The surface this nanobody covered was mostly loop: the target's N-terminus, a stretch carrying neighbouring phenylalanines, and its C-terminal tail. The target was a DUF4160 domain-containing protein from Haliscomenobacter.

Target sequence: MPIIGKIKGIILRMFFGDHTPPHFHASNNENEGLFKIEDLEMFKGDLNSKDQKKVKKWAEPRKTKLKDMWDSQDIQNID

Starting nanobody: EVQLVESGGGLVKPGGSLRLSCAASGFTSNPNQMAWFRQAPGKEREFVSAIFLSGDTLYADSVKGRFTISRDNAKNSLYLQMNSLRAEDTAVYYCAALIDDESGNGKTYWGQGTLVTVSS

Folding the sequences together gives this model.
Amino acid sequence: MPIIGKIKGIILRMFFGDHTPPHFHASNNENEGLFKIEDLEMFKGDLNSKDQKKVKKWAEPRKTKLKDMWDSQDIQNID
Amino acid sequence: EVQLVESGGGLVKPGGSLRLSCAASGFTSNPNQMAWFRQAPGKEREFVSAIFLSGDTLYADSVKGRFTISRDNAKNSLYLQMNSLRAEDTAVYYCAALIDDESGNGKTYWGQGTLVTVSS
């Protein structure tokens, strides 16, 4: 699976040609969420609020890299 | 060394068809996802179609019903059948592969591109 980053208990992924809005995926052992890059909020999925906050905290300093990676579709680990 | 080499581009009239191929080599495992992108003069590169290792496919709305993506894992090849071509399909078409490295981290590889010109 194309991993772009890891948080304790959460794996972050991005895929080619995924839909608008620009987004990435976050998953734990049981659940998954799709997060908009623009506002870093979950718009689909079932991650709980604690994990959503962890994802947002990880993503905030990386927002420019996430956007650049989505725009270029040059997907890689950005931890 | 991973390499992706596109072929099959050319000049075609509106309403015509082309089949693009991408030969992939140097992979240690099958790519998680392979895709076609295109870039028209003066425009940003845009998504055309993707195919997962599972066989699931994605298409940009602008090409649905006209383009068909396929892959042959035994030959490490990716294809794009383009039918009912229009002038707006004129672009350099790029093959891309998304592969996990040995540590499980995703990495993208790009081909050099093949030019498709749709013109009277």
């Amino acid at each position: 699976m194309p991993i772009i980053g890891k948080i304790k208990g959460i794996i972050l992924r991005m895929f080619f040609g995924d839909h608008t809005p620009p987004h990435f995926h976050a998953s734990n052992n049981e659940n998954e969420g799709l997060f908009k890059i623009e506002d870093l909020e979950m718009f689909k999925g079932d991650l709980n609020s604690k994990d959503q906050k962890k994802v947002k905290k990880w993503a905030e300093p990386r927002k420019t890299k996430l956007k650049d990676m989505w725009d270029s579709q040059d997907i890689q680990n950005i931890d | 060394e991973v390499q992706l080499v596109e072929s099959g581009g050319g000049l075609v009239k509106p309403g015509g068809s082309l089949r693009l191929s991408c030969a992939a080599s140097g992979f240690t495992s099958n790519p998680n996802q392979m895709a076609w992108f295109r870039q028209a003069p003066g425009k940003e590169r845009e998504f055309v179609s993707a195919i997962f290792l599972s066989g699931d496919t994605l298409y940009a709305d602008s090409v649905k019903g006209r383009f068909t993506i396929s892959r042959d894992n035994a030959k490490n090849s990716l294809y794009l059948q383009m039918n009912s071509l229009r002038a707006e399909d004129t672009a350099v078409y790029y093959c891309a592969a998304l592969i996990d490295d040995e540590s499980g981290n995703g990495k993208t590889y790009w081909g050099q591109g093949t030019l498709v010109t749709v013109s009277s």

Every structure and every effect on binding here was computed, not measured. Numbering ran sequentially along each chain, without an antibody scheme. Each trial was built on and compared with the reference, the best design so far.

## Trial 1

We began with A35L+G106R. The binder's A35, in CDR1, lay against target F16, while G106, in CDR3, shared a backbone hydrogen bond with target I3. The predicted interaction lost a great deal of strength against the starting reference. No reliable pose emerged, so crowding by either larger side chain was only a guess.

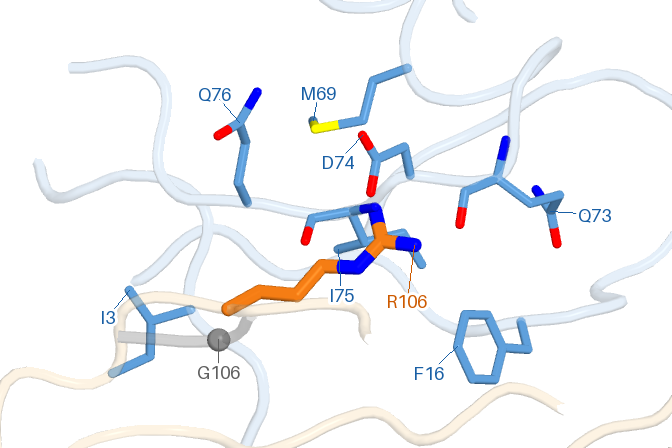
G106R laid onto the reference pose near target I3, I75 and Q76, with the old side chain gray, the new orange and the target's residues blue. In every panel, a dashed line is a polar contact in that particular model; the discussion ignores those that don't recur across predictions.

## Trial 2

D100K+T108S changed CDR3. D100 had hydrogen-bonded to the backbone of target M1; T108 had touched target F16 and D74 and bonded to the I75 backbone. According to the prediction, the pair made the binder far worse at holding the target. Its placement became uncertain, and either the reversed charge or the missing threonine methyl could have been responsible.

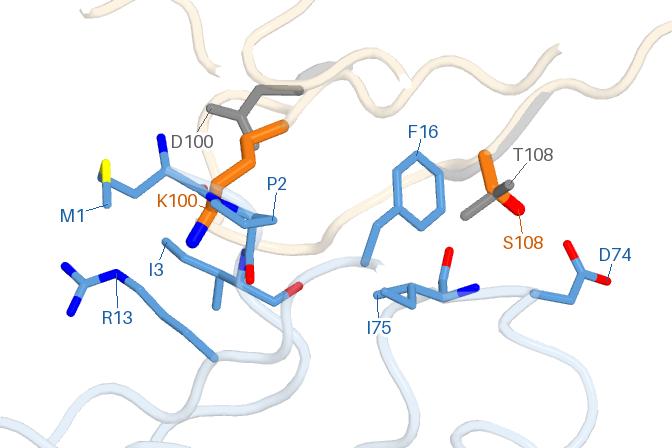
D100K+T108S overlaid on the reference pose, with target M1, F16, D74 and I75.

## Trial 3

D100M+T108I put hydrophobic residues at those same positions, facing target M1 and the patch of F16, D74 and I75. It was computed to be strongly unfavorable for binding, with no dependable pose. Isoleucine lacked the hydroxyl for bonding to the target backbone, although keeping one had not sufficed in the serine variant.

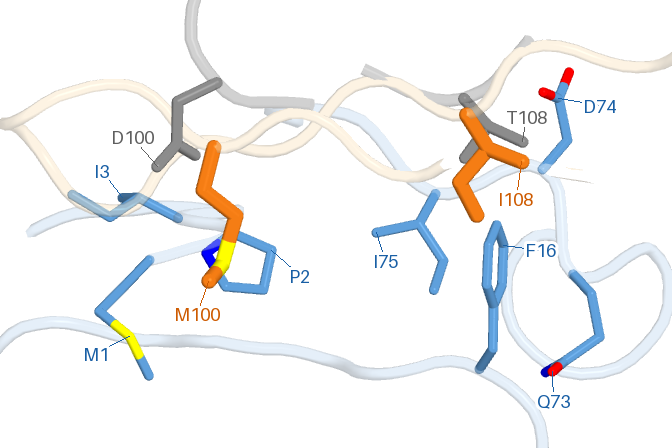
D100M+T108I overlaid on the reference pose, with target M1, F16 and I75.

## Trial 4

Next came N30S+G106A. N30, in CDR1, had no lasting target contact, and G106 offered just its backbone bond to target I3. Carrying both mutations, the binder was expected to attach more firmly, and it became the reference.

A106 kept that bond and added packing against target P2 and Q76. Elsewhere, binder G104 gained a backbone bond to target I3, and framework F47 reached target D18. The new methyl plausibly filled spare room, though its effect was never separated from N30S.

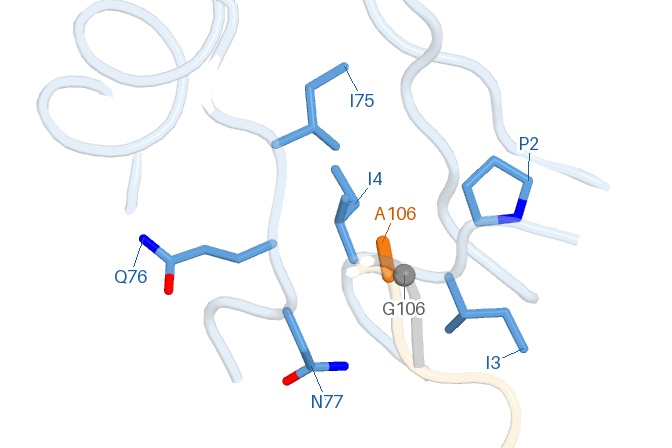
G106A beside target P2, I3 and Q76.

## Trial 5

N105R+A106L enlarged adjacent CDR3 residues. N105 had touched and hydrogen-bonded to target N77, while A106 met P2, I3 and Q76. Following these mutations, the modelled complex showed improved binding, and both were carried forward.

R105 preserved the contacts with target N77. L106 nestled against target P2 and I3, its backbone now bonding to N77 instead of I3. Binder L58 picked up target F15 and G17, while binder Q33 left target F15, binder F47 left D18, and binder D100 lost its bond to M1. Leucine may have suited the nonpolar N-terminal residues, but arginine could have contributed too.

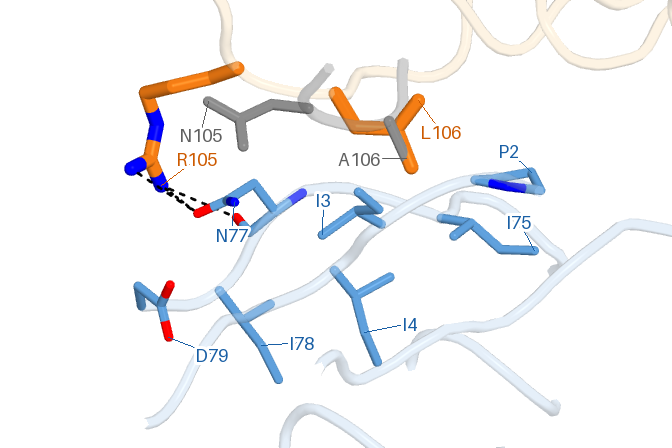
N105R+A106L with target P2, I3 and N77.

## Trial 6

In N32D+I99A, the CDR1 asparagine had rested on target P2, and the CDR3 isoleucine had no consistent target contact. The prediction: binding improved over the reference, and this variant took its place. D32 still rested on target P2 and A99 still had no regular partner, so the contacts did not explain the gain.

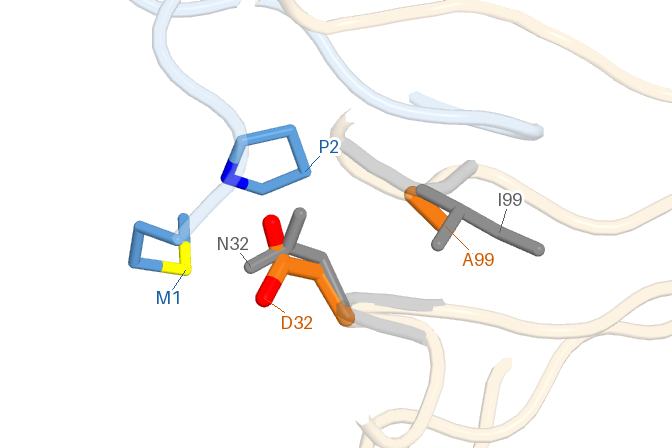
N32D+I99A with target M1 and P2.

## Trial 7

F52W+L106F brought in larger aromatics. F52, in CDR2, had leaned on target F15, and L106 on target P2 and I3. The modelled interaction was much weaker than the reference's.

W52 still met target F15. F106 kept the backbone bond to target N77 but traded I3 for M1, and binder L58 lost target G17. Either ring might have nudged the interface out of its fit.

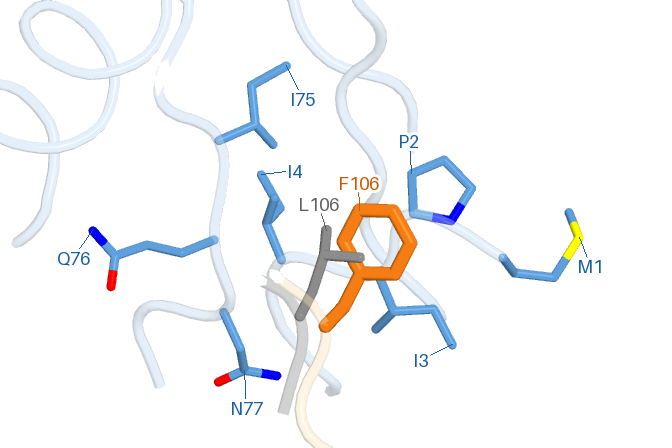
L106F among target M1, P2, I3 and N77.

## Trial 8

A96Y+A97V altered the base of CDR3, where A96 sat against target F16 and A97 only grazed it. The prediction made this binder far worse at holding the target, and gave it no trustworthy position. Tyrosine may have taken the space that the target's ring needed, though valine could also have disturbed the loop.

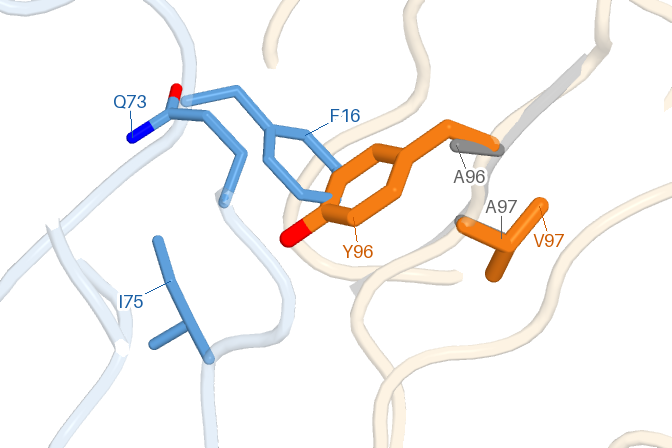
A96Y+A97V overlaid on the reference pose, with target F16, Q73 and I75.

## Trial 9

F52W+L106I again replaced the binder's phenylalanine on target F15, now with isoleucine where leucine had covered target P2 and I3. The combination was predicted to be highly unfavorable for binding.

Yet W52 retained target F15, and I106 spread across target P2, I3, I4, Q76 and N77 with its backbone bond intact. Wider contact evidently guaranteed nothing. Tryptophan, shared with trial 7, was the natural suspect, but was never tested alone.

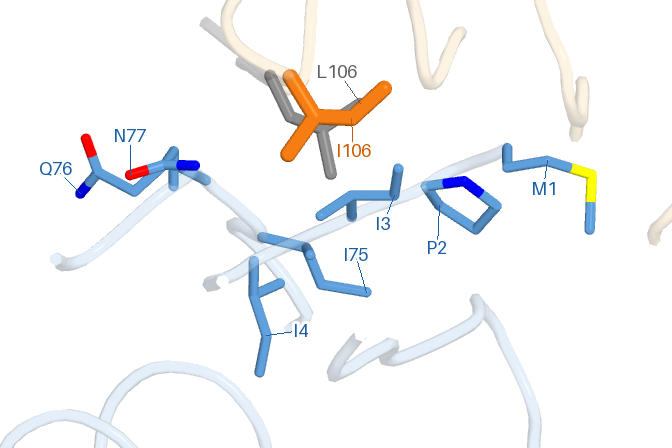
L106I with target P2, I3, I4, Q76 and N77.

## Trial 10

A35L+T108K changed binder residues that both touched target F16, with T108 also bonding to the target's I75 backbone. Carrying them, the binder was expected to attach far less firmly. No clear pose remained; longer side chains may have left target F16 too little room.

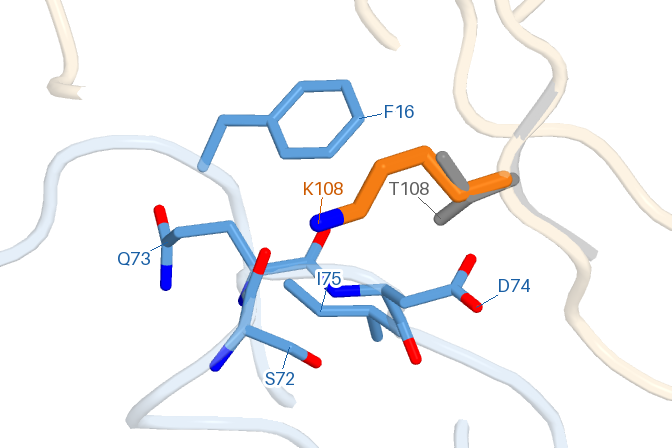
T108K overlaid on the reference pose, with target F16, D74 and I75.

## Trial 11

F52W+A96Y involved both of the target's adjacent phenylalanines: binder F52 had contacted F15, and binder A96 had contacted F16. Following the mutations, predicted binding was severely impaired, and the complex had no settled arrangement. Earlier W52 variants had kept a pose, which pointed tentatively to tyrosine for that loss.

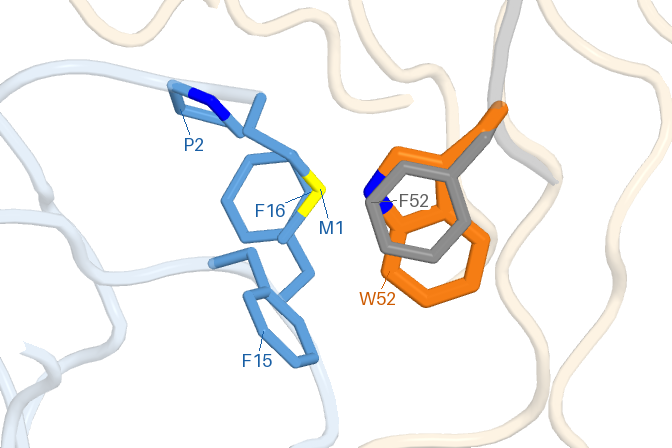
F52W overlaid on the reference pose, with target F15 and F16.

## Trial 12

Q33L+A35N rearranged polarity in CDR1. Both original residues had touched target F16, and Q33 had hydrogen-bonded to its backbone. Computed binding deteriorated sharply versus the reference, leaving no credible pose. Leucine could not supply glutamine's side-chain bond, and asparagine put a polar group near the ring; either might have hurt.

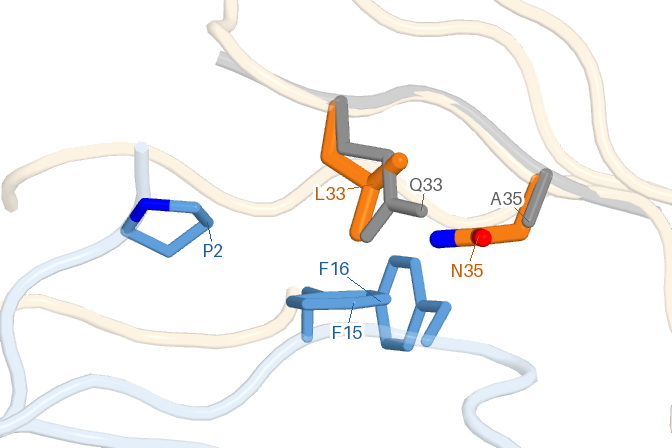
Q33L+A35N overlaid on the reference pose, with target P2, F15 and F16.

## Trial 13

A35I+R105N enlarged the binder's alanine beside target F16 and restored asparagine where arginine had bonded to target N77. The predicted interaction lost much of its strength, and its geometry was unresolved. Since N105 had supported a pose in earlier designs, the branched isoleucine seemed the likelier cause.

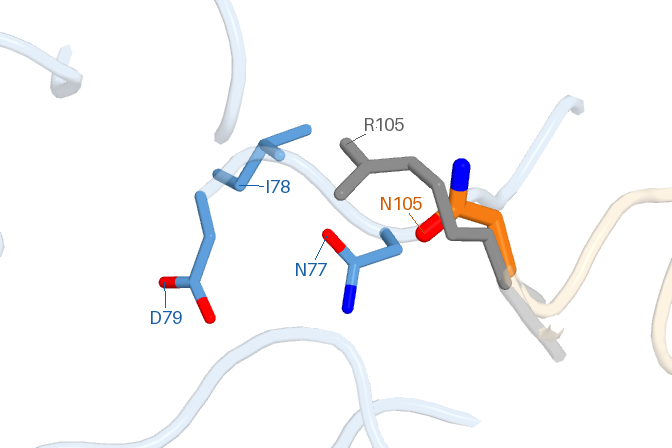
R105N overlaid on the reference pose, with target N77, I78 and D79.

## Trial 14

A35E+L98G changed that same alanine by target F16, together with a CDR3 leucine spanning target P2, F15, F16 and I75. According to the prediction, the binder became much worse at holding the target and could not be placed reliably. Adding charge while removing a hydrophobic side chain probably spoiled the nonpolar surroundings of target F16.

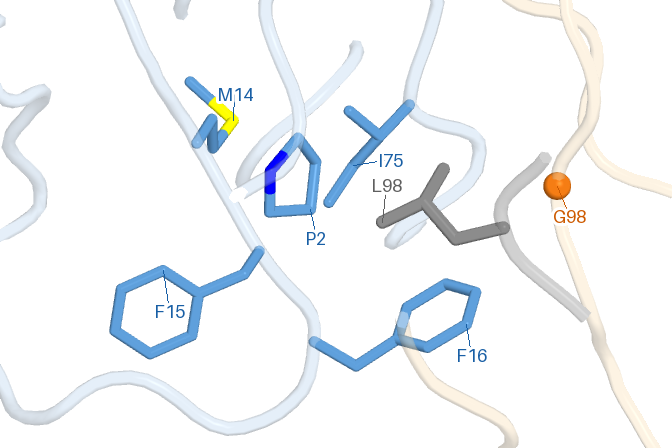
L98G overlaid on the reference pose, with target P2, F15, F16 and I75.

## Trial 15

A35D+A96K gave opposite charges to the binder's alanines lying against target F16. This was computed to be very unfavorable for binding, and no convincing pose survived. Even complementary charges would probably have been costly to bury beside that ring, quite apart from their added bulk.

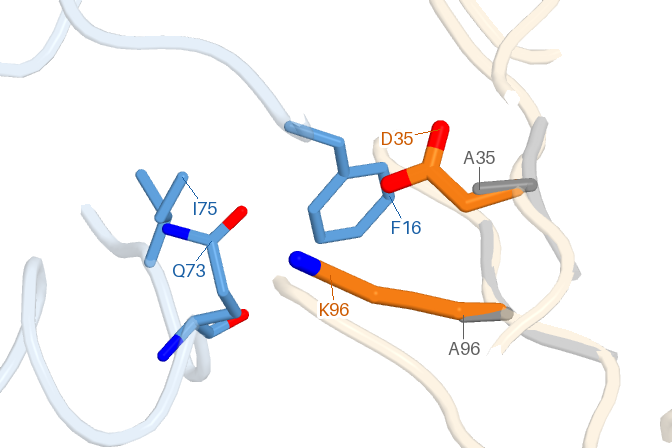
A35D+A96K overlaid on the reference pose, with target F16, Q73 and I75.

## Trial 16

F52N+L106P replaced the binder's ring on target F15 and the leucine that covered target P2 and I3 and bonded to N77. Carrying this pair, the binder was predicted to attach much less firmly, with its position in doubt. Asparagine offered less nonpolar surface, and proline, rigid and lacking an amide hydrogen, may have disrupted the backbone pairing.

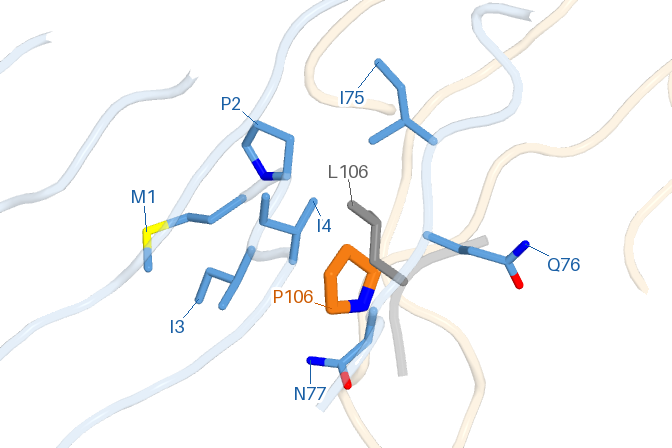
L106P with target P2, I3 and N77.

## What the target wanted

The best design came from trial 6. It carried N30S+N32D+I99A+N105R+G106L relative to the start and was predicted to bind far better, with a confidently modelled interface.

Final nanobody: EVQLVESGGGLVKPGGSLRLSCAASGFTSSPDQMAWFRQAPGKEREFVSAIFLSGDTLYADSVKGRFTISRDNAKNSLYLQMNSLRAEDTAVYYCAALADDESGRLKTYWGQGTLVTVSS

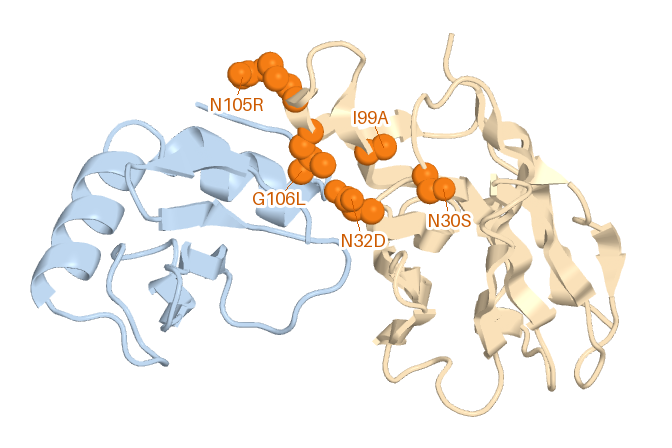
The whole final complex, with the target pale blue, the binder pale orange and side chains differing from the start as orange spheres.

The predictions favored a close, largely nonpolar enclosure for target F16: small alanines at binder positions 35 and 96, surrounded by F37, F47 and L98. Binder Q33 and T108 combined packing on that ring with hydrogen bonds to the target backbone. Binder F52 and L58 covered target F15, while framework R45 and W110, never varied, bonded to target S72 and D74.

At the target's termini, the favored binder combination was leucine at 106, against target P2 and I3 with its backbone paired to N77, alongside arginine at 105 and aspartate at 32. The predictions argued against bulk or charge at 35 and 96, replacing F52 or T108, stripping away Q33 or L98, and proline at 106. Because mutations always came in pairs, each single-position preference remained an inference, with the most repeated support for keeping position 35 an alanine.